Designing a minibinder against a Chloroflexota nucleotidyltransferase domain-containing protein

Target, from a Chloroflexota bacterium: MTPTDLAPYRAFWRKLAKAELTPEMRAAAEKARAEAKRLAQILADEYSVERVYLFGSFAWGKVIRPDSDIDLAVEGLPPRQFLKAYGRLEIATQYAFDLVPLENASPRLREQILKLGMLVYDSSSKQGAG

Starting binder: MVKDILVEIIKKAASSKGSGSTTALEFILEYVKEWDETGDEDFMEEVIEDIKELAESMGKGGRRWEIVPVIEQILKIMEEALEKVKEKKQ

Predicted structure:
């Protein structure tokens, strides 16, 4: 006869120790990623950008807040079009966001985006492999 | 001169605002630097129009209303600088 095991408590504590995304955080991330794809499509349709990446909290964050920014990196946005594109996104979304031309990102940030970011639009692929 | 004043305004605003507004201000700074280097008046007129449209968009969006006065101050300085350059050329 084995003693009653504390397995329920160990499973509970193990779940807490892993600190995984809650269902609410996961839903928020999915909504933000969908919004990022929508904004990327606006950039593609109106400014003919080459690629858009989602980076930051909604791409690689372990803690996601409801007020987290959507961070977008873009390739192929002509520099003189930046302010127009930025203003266009400002009225297109209720999310706080940033738009960063990958060509202007620091080498360190560029490396992070290319390694850890989510490709959300790619003009060379209709599939948007993400 | 005018570029130096704009740089200080932009740096102060960027340090006191969230990350999202910083990129737009940095691009305005780069445009001002390009104008200072080239003297291209047509480019500056285009940039001034873009800044006006940006301020309008930020007002409609609502989330960045506190930065709009900074953008409008920058715009006024740029318009005055452009007018002075045109007066010198006659």
């Amino acid at each position: 006869m084995t003693p009653t095991d504390l397995a329920p408590y160990r499973a509970f504590w193990r779940k807490l120790a892993k600190a995984e995304l809650t269902p609410e955080m996961r839903a928020a991330a999915e909504k933000a990623r969908a919004e990022a794809k929508r904004l990327a499509q606006i950039l593609a349709d109106e400014y003919s950008v080459e690629r858009v990446y989602l980076f930051g909290s909604f791409a690689w964050g372990k803690v996601i807040r409801p007020d987290s920014d959507i961070d977008l990196a873009v390739e192929g946005l002509p520099p003189r079009q930046f302010l127009k594109a930025y203003g266009r996104l400002e009225i297109a979304t209720q999310y706080a966001f940033d738009l960063v031309p990958l060509e202007n990102a620091s080498p360190r940030l560029r490396e992070q985006i290319l390694k850890l970011g989510m490709l959300v639009y790619d003009s060379s692929s209709k599939q948007g492999a993400g | 001169m005018v570029k130096d004043i704009l740089v200080e305004i932009i740096k102060k605003a960027a340090s006191s605002k969230g990350s999202g507004s910083t990129t737009a201000l940095e691009f305005i700074l780069e445009y001002v630097k390009e104008w200072d280097e080239t003297g291209d008046e047509d480019f500056m007129e285009e940039v001034i129009e873009d800044i006006k449209e940006l301020a309008e968009s930020m007002g409609k969006g609502g989330r960045r209303w506190e930065i709009v006065p900074v953008i409008e101050q920058i715009l006024k300085i740029m318009e005055e600088a452009l007018e002075k350059v045109k007066e010198k050329k006659q």

All structures and binding changes here are computed, reflecting how a model rates each mutant's interface, and none is measured.

1. Q: Does predicted binding survive tryptophan in place of the binder's Tyr31 and lysine in place of its Arg63? A: Yes, and it improves. In the second helix, Trp31 keeps tyrosine's packing on target Pro79, Arg80 and Leu83 but gives up its hydrogen bond to the Pro79 backbone. In a loop, Lys63 leaves target Gln94 for a salt bridge with Glu90, hydrogen bonds to the Glu90 and Thr93 backbones, and packing on Tyr95. This anchoring may outweigh the loss of binder Glu34's salt bridge to target Arg80, though neither edit is tested alone. Both enter the working design.

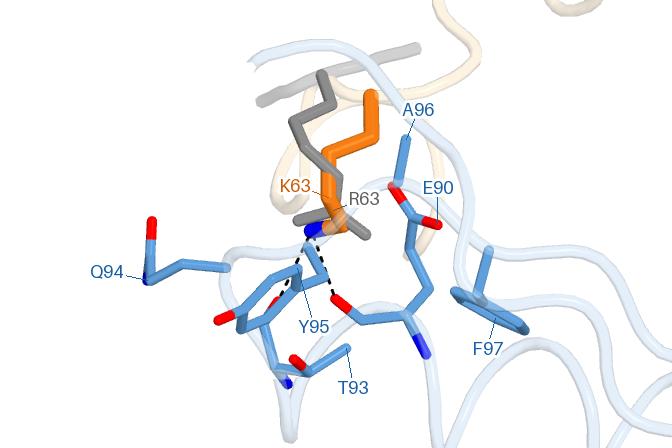
Lysine in place of binder Arg63 near target Glu90, Thr93 and Tyr95, with the old side chain gray, the new one orange and target residues blue. The close-ups each come from a single predicted structure, whose polar contacts are dashed; the description keeps to bonds found in a majority of the models.

2. Q: Claim: glycine in place of Ala24, valine in place of Ile51, phenylalanine in place of Gly62 and glutamate in place of Arg64 make a better predicted binder. Agree or disagree? A: Disagree; it fares far worse, with no reliable placement on the target. Binder Arg64 hydrogen-bonds to the target's Phe97 backbone, while the other edited residues only graze the surface. Glutamate may be repelled by the acidic target Asp98, and phenylalanine may crowd the loop.

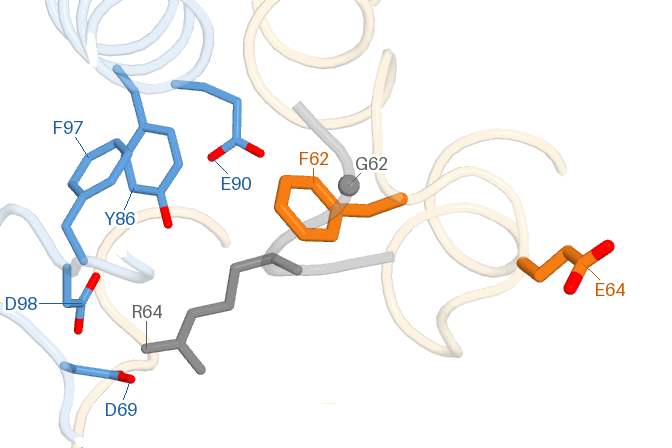
Phenylalanine in place of binder Gly62 and glutamate in place of Arg64, overlaid on the earlier pose near target Glu90, Phe97 and Asp98.

3. Q: Do methionine in place of Thr23, proline in place of Ala24 and glutamine in place of Glu30 favour predicted binding or disfavour it? A: They favour it. Binder Thr23 rests on target Phe82, and the longer methionine also reaches Val100 and Pro101. Where Ala24 only brushes the target, proline sits against the rings of Phe82 and Tyr86. Binder position 30 has no lasting contact either way. Fuller coverage of this nonpolar patch probably explains the gain, and all three edits are kept.

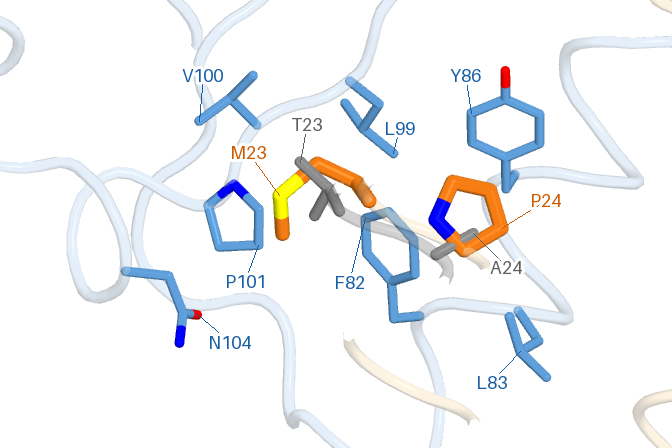
Methionine in place of binder Thr23 and proline in place of Ala24, near target Phe82, Tyr86, Val100 and Pro101.

4. Q: Does modelled binding withstand lysine in place of Ser19, asparagine in place of Gly20, methionine in place of Phe43 and leucine in place of Ile67? A: Yes, and it improves. Binder positions 19, 20 and 67 make no sustained contact before or after, and Met43 merely skims target Arg80, on which phenylalanine packs. Binder Lys63 gains packing on target Phe97, but the contacts do not clearly explain the result. All four edits join the working design.

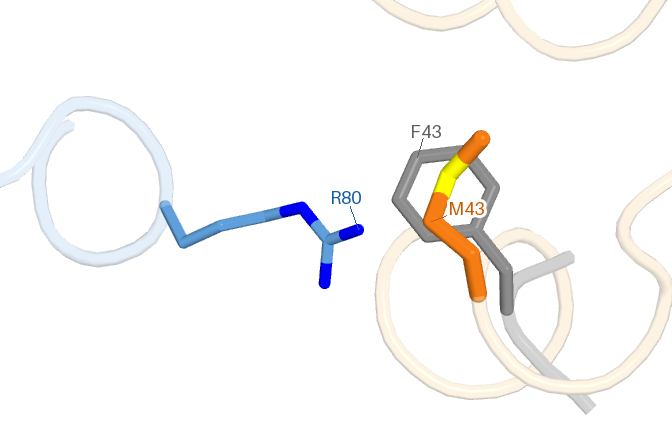
Methionine in place of binder Phe43, beside target Arg80.

5. Q: Claim: leucine in place of Met23, tyrosine in place of Phe27, glutamate in place of Asp50 and isoleucine in place of Met58 improve on the working design. Agree or disagree? A: Disagree; predicted binding is far worse. Binder Met23 now spans target Phe82, Val100 and Asn104, whereas leucine reaches only Phe82. Glu50 keeps the salt bridge to target Lys84 but loses Leu83, and binder Glu46 loses its salt bridge to target Arg80. Tyr27 adds packing on target Leu83 and a hydrogen bond to Asn104, and Ile58 stays on target Tyr86, but these apparently cannot compensate.

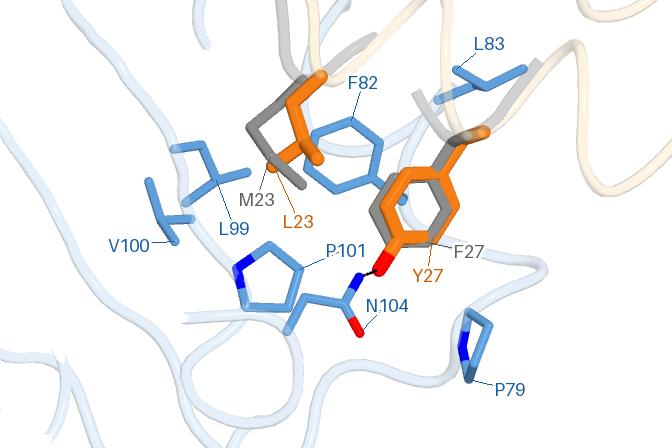
Tyrosine in place of binder Phe27 and leucine in place of Met23, near target Phe82, Val100, Pro101 and Asn104.

6. Q: Do tyrosine in place of Pro24, lysine in place of Glu34, isoleucine in place of Asp50 and valine in place of Arg64 favour binding or disfavour it? A: They strongly disfavour it in the prediction, which finds no dependable pose. In the working design, Asp50 pairs with target Lys84, while Arg64 pairs with target Asp98 and hydrogen-bonds to Tyr86 and the Phe97 backbone. Hydrocarbon side chains can form none of these bonds. Tyrosine may also overfill proline's space, while Glu34 has no regular contact to lose.

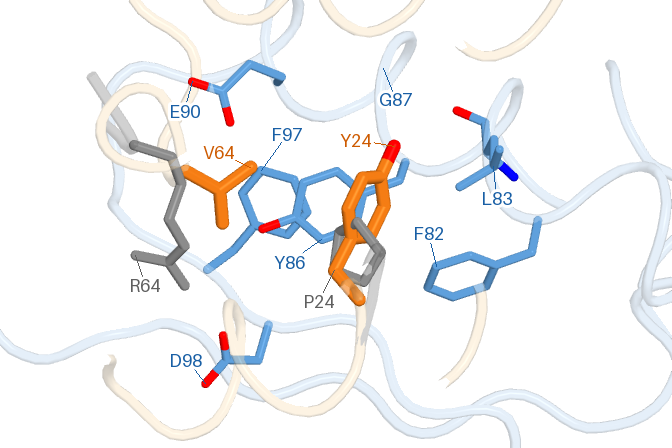
Tyrosine in place of binder Pro24 and valine in place of Arg64, overlaid on the earlier pose near target Phe82, Tyr86 and Asp98.

7. Q: Does predicted binding come through isoleucine in place of Met23, leucine in place of Phe27 and valine in place of Ile51 intact? A: No, it weakens greatly. Binder Ile23 loses target Val100 and Asn104, and Leu27 loses target Pro79, Pro101 and Asn104, leaving both on Phe82 alone. Position 51 grazes target Leu83 either way. Staying hydrophobic seems insufficient here, since the patch rewards methionine's reach and a ring's breadth.

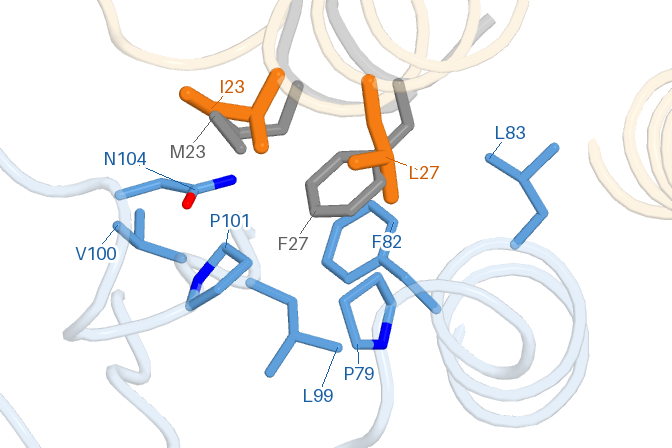
Isoleucine in place of binder Met23 and leucine in place of Phe27, near target Pro79, Phe82, Val100 and Pro101.

8. Q: Claim: the mutant with arginine in place of Pro24, phenylalanine in place of Met43 and arginine in place of Glu46 beats the working design. Agree or disagree? A: Disagree; it is predicted to be far worse, and its position is uncertain. Binder Glu46 pairs with target Arg80, so the reversal would bring like charges together. Arg24 would put a long, charged group against the target's Phe82 and Tyr86. Phe43 is a less likely cause, since earlier working designs carry it.

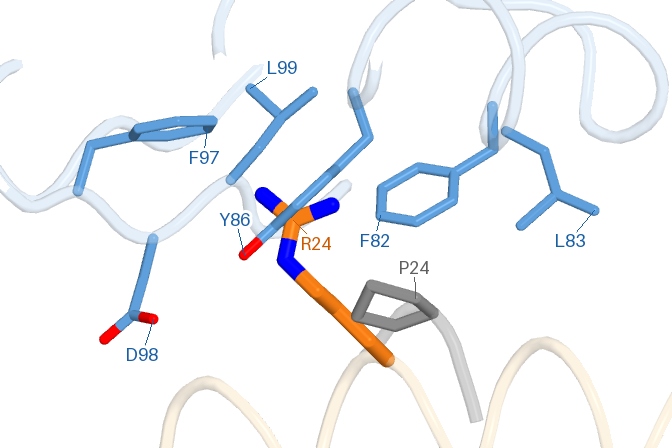
Arginine in place of binder Pro24, overlaid on the earlier pose near target Phe82, Leu83 and Tyr86.

9. Q: Is binding favoured or disfavoured by aspartate in place of Asn20, arginine in place of Phe27, and phenylalanine in place of both Met58 and Lys60? A: The prediction heavily disfavours it, settling on no convincing pose. Binder Phe27 lies among target Pro79, Phe82, Pro101 and Asn104, a mostly nonpolar site where burying a charge is probably costly. The new rings may also disturb Met58's packing on target Tyr86 and Lys60's on target Ile91. Asn20 has no persistent contact.

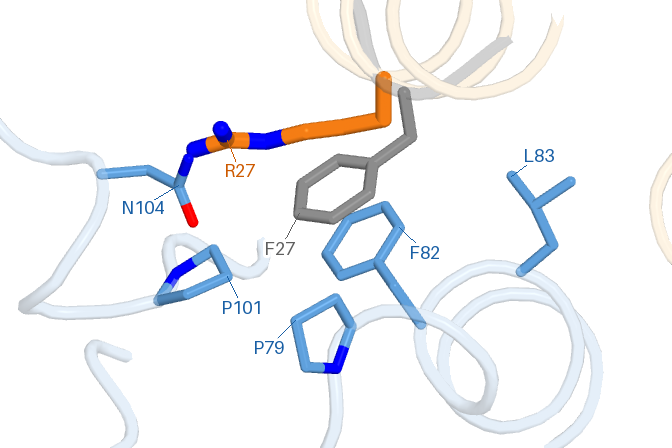
Arginine in place of binder Phe27, overlaid on the earlier pose near target Pro79, Phe82, Pro101 and Asn104.

10. Q: Does modelled binding survive glutamate in place of Gly61 and isoleucine in place of Lys63? A: No, it falls sharply, and no trustworthy pose remains. Binder Lys63 forms a salt bridge with target Glu90, hydrogen-bonds to nearby backbone and lies along Tyr95, Ala96 and Phe97. Isoleucine offers hydrocarbon without the charged tip. Binder Gly61 just touches Glu90, so glutamate there may add repulsion.

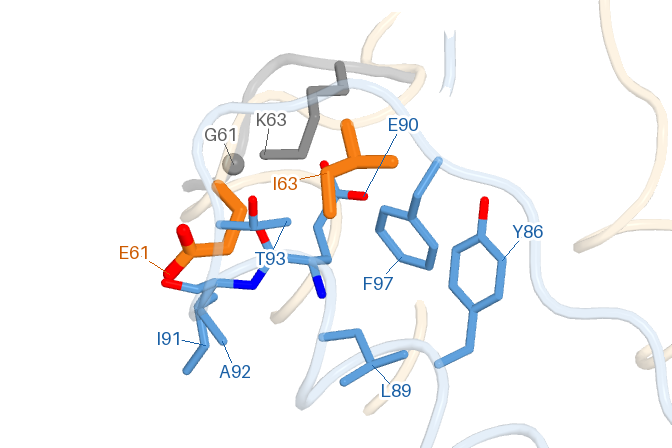
Isoleucine in place of binder Lys63 and glutamate in place of Gly61, overlaid on the earlier pose near target Glu90, Thr93 and Phe97.

11. Q: Claim: glutamine in place of both Met23 and Trp31 makes a better binder. Agree or disagree? A: Disagree; it is expected to bind far worse. Binder Gln23 keeps target Val100 and meets Asp98, but leaves Phe82 and Asn104. Gln31 finds no stable contact where tryptophan covers target Pro79 and Arg80. Binder Pro24 also loses target Phe82, and Phe27 trades target Pro101 and Asn104 for Leu83. Polar replacements seem to loosen the whole helix's fit.

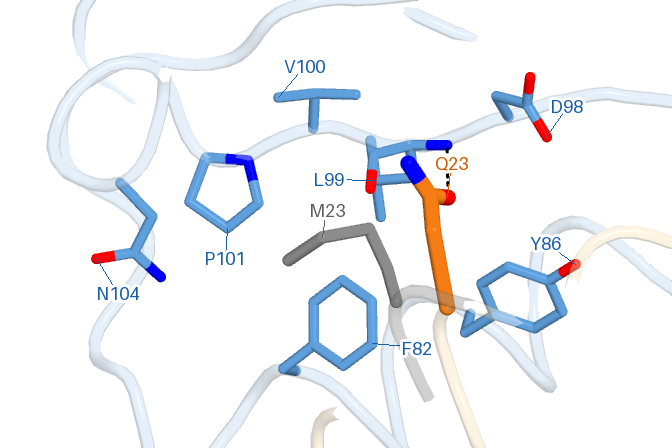
Glutamine in place of binder Met23, near target Phe82, Asp98 and Val100.

12. Q: Do arginine in place of Ser21, tyrosine in place of Pro24, histidine in place of Gly62 and tyrosine in place of Lys63 favour predicted binding or disfavour it? A: They disfavour it greatly, and the binder cannot be placed with confidence. Tyr63 lacks the charge that pairs lysine with target Glu90. The other edits add bulk where binder Ser21 skims target Asp98, Pro24 meets target Phe82 and Tyr86, and Gly62 brushes target Glu90. Lost charge, crowding or both could be responsible.

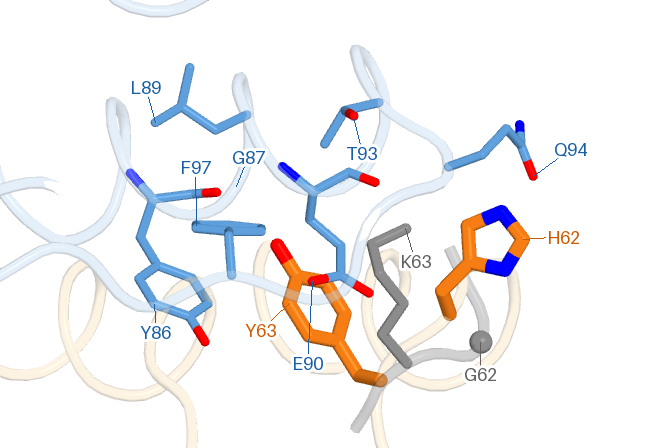
Tyrosine in place of binder Lys63 and histidine in place of Gly62, overlaid on the earlier pose near target Glu90, Thr93 and Phe97.

13. Q: Does predicted binding hold with glutamine in place of Pro24 and glutamate in place of Lys63? A: No, it weakens severely, with no clear pose. Binder Glu63 would face target Glu90 and backbone oxygens that suit a positive partner. Gln24 also substitutes a flexible polar group for the ring packed on target Phe82 and Tyr86, so charge reversal may not be the whole cause.

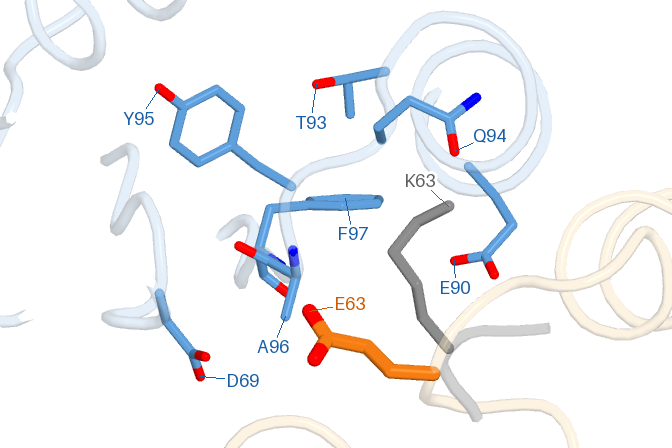
Glutamate in place of binder Lys63, overlaid on the earlier pose near target Glu90, Thr93 and Tyr95.

14. Q: Claim: tyrosine in place of Pro24 and aspartate in place of Glu46 improve on the working design. Agree or disagree? A: Disagree; the prediction is far worse and gives no secure placement. Binder Asp46 keeps its charge but may be too short to reach target Arg80. Tyrosine may be too large for proline's seat on target Phe82 and Tyr86, which fits mutants 6 and 12, though it is never tested alone.

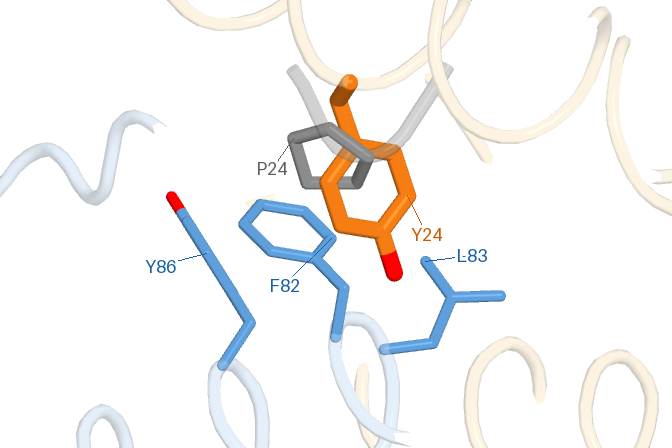
Tyrosine in place of binder Pro24, near target Phe82, Leu83 and Tyr86.

15. Q: Do leucine in place of Ile28, lysine in place of Glu34 and leucine in place of Lys63 favour binding or disfavour it? A: They strongly disfavour modelled binding, leaving the pose unresolved. Leu28 is a mild change to the binder's packing on target Leu83, and Glu34 holds no steady contact. The likeliest cause is Leu63, which, like isoleucine, cannot form a salt bridge with target Glu90.

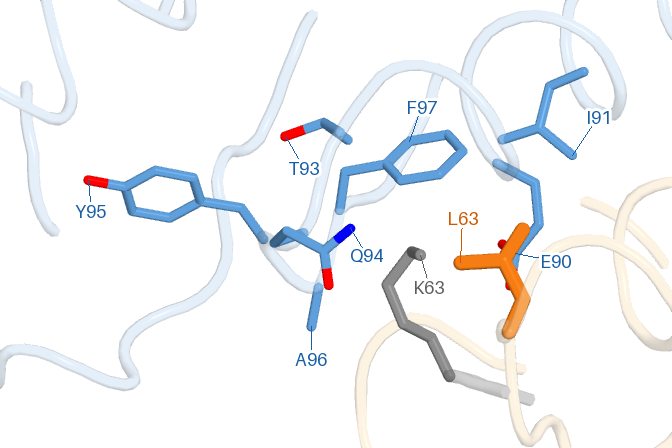
Leucine in place of binder Lys63, overlaid on the earlier pose near target Glu90, Tyr95 and Phe97.

16. Q: Does predicted binding survive isoleucine in place of Met23 and tyrosine in place of Phe27 intact? A: No, it weakens. Binder Ile23 again reaches only target Phe82. Tyr27 keeps target Pro79, Phe82 and Pro101 but loses Asn104. The drop is smaller than in mutant 7, which shares Ile23, suggesting that a ring at position 27 preserves useful packing.

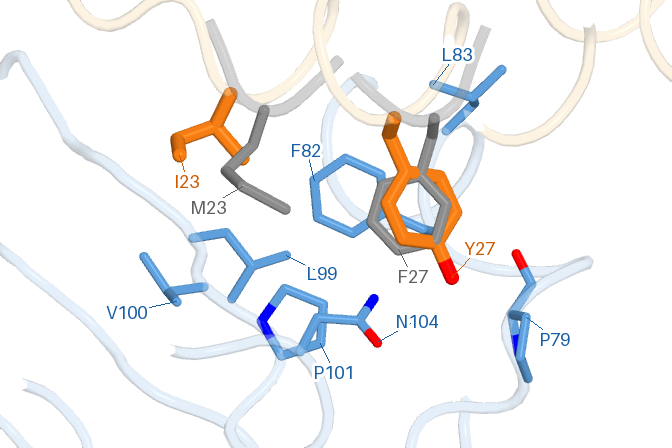
Tyrosine in place of binder Phe27 and isoleucine in place of Met23, near target Pro79, Phe82, Pro101 and Asn104.

17. Q: Claim: alanine in place of Pro24 and proline in place of Lys60 give a better predicted binder. Agree or disagree? A: Disagree; it does far worse and yields no credible pose. Alanine likely gives up packing on target Phe82 and Tyr86, yet earlier working designs tolerate it. That casts suspicion on binder Pro60, which removes the lysine resting on target Ile91 and may distort the end of the third helix.

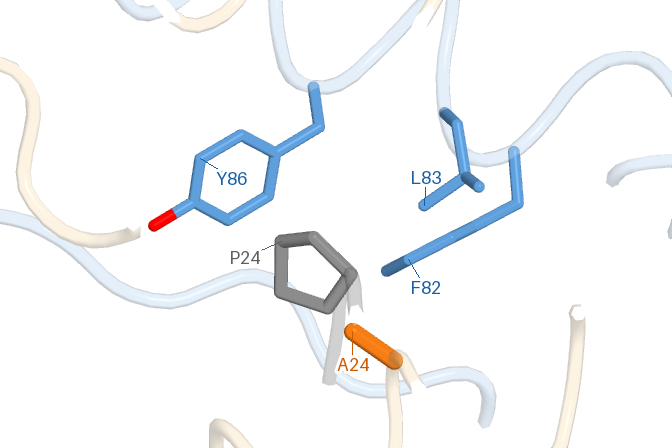
Alanine in place of binder Pro24, near target Phe82, Leu83 and Tyr86.

18. Q: Do arginine in place of Lys63 and lysine in place of Arg64 favour predicted binding or disfavour it? A: They disfavour it. Binder Arg63 keeps the salt bridge to target Glu90 and hydrogen-bonds to the Tyr95 backbone, but loses lysine's other hydrogen bonds and packing. Lys64 retains none of arginine's bonds to target Tyr86, Phe97 and Asp98. The charges are unchanged, so side-chain shape appears to matter too.

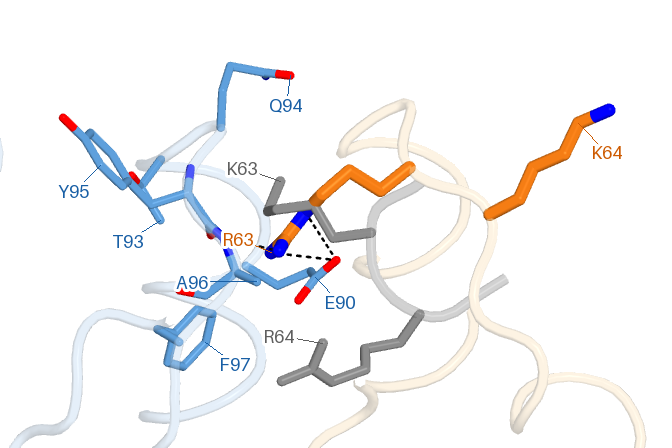
Arginine in place of binder Lys63 and lysine in place of Arg64, with the old binder overlaid on the new pose near target Glu90, Tyr95 and Phe97.

The best design overall is mutant 4, which also carries the edits of mutants 1 and 3. It is predicted to bind far better than the starting design, with a confidently modelled interface.

Final binder: MVKDILVEIIKKAASSKGKNSTMPLEFILQWVKEWDETGDEDMMEEVIEDIKELAESMGKGGKRWELVPVIEQILKIMEEALEKVKEKKQ

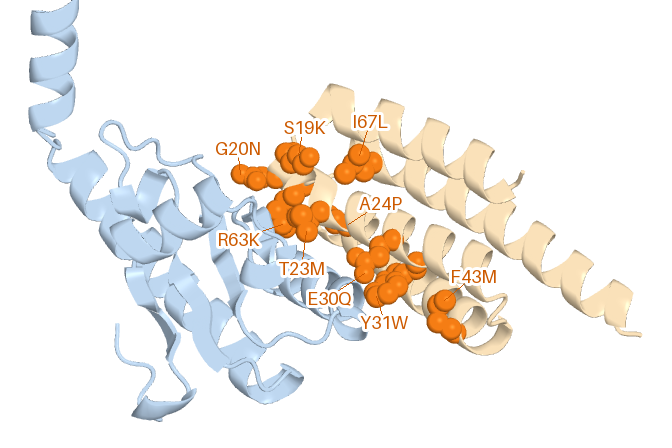
The final complex, with the target pale blue, the binder pale orange and the side chains that differ from the start as orange spheres.

What does this target want? The predictions favour nonpolar coverage from the binder's second helix: a long methionine at 23 reaching target Phe82 and Val100, a compact proline at 24 against Phe82 and Tyr86, phenylalanine at 27 across Pro79, Phe82 and Pro101, isoleucine at 28 on Leu83, and tryptophan at 31 over Pro79 and Arg80. From the third helix they favour acidic Glu46 and Asp50 opposite target Arg80 and Lys84, with Leu54 and Met58 on target Tyr86 and Ser57 and Lys60 on target Ile91. In the binder's loop they favour lysine at 63 for target Glu90 and arginine at 64 for target Asp98, in that order.

Because the edits come in groups, the cautions for each position are inferences. The predictions argue against branched or polar replacements for binder Met23, bulky residues at 24, losing the ring at 27 or 31, proline at 60, and removing or reversing the charges at 46, 50, 63 and 64.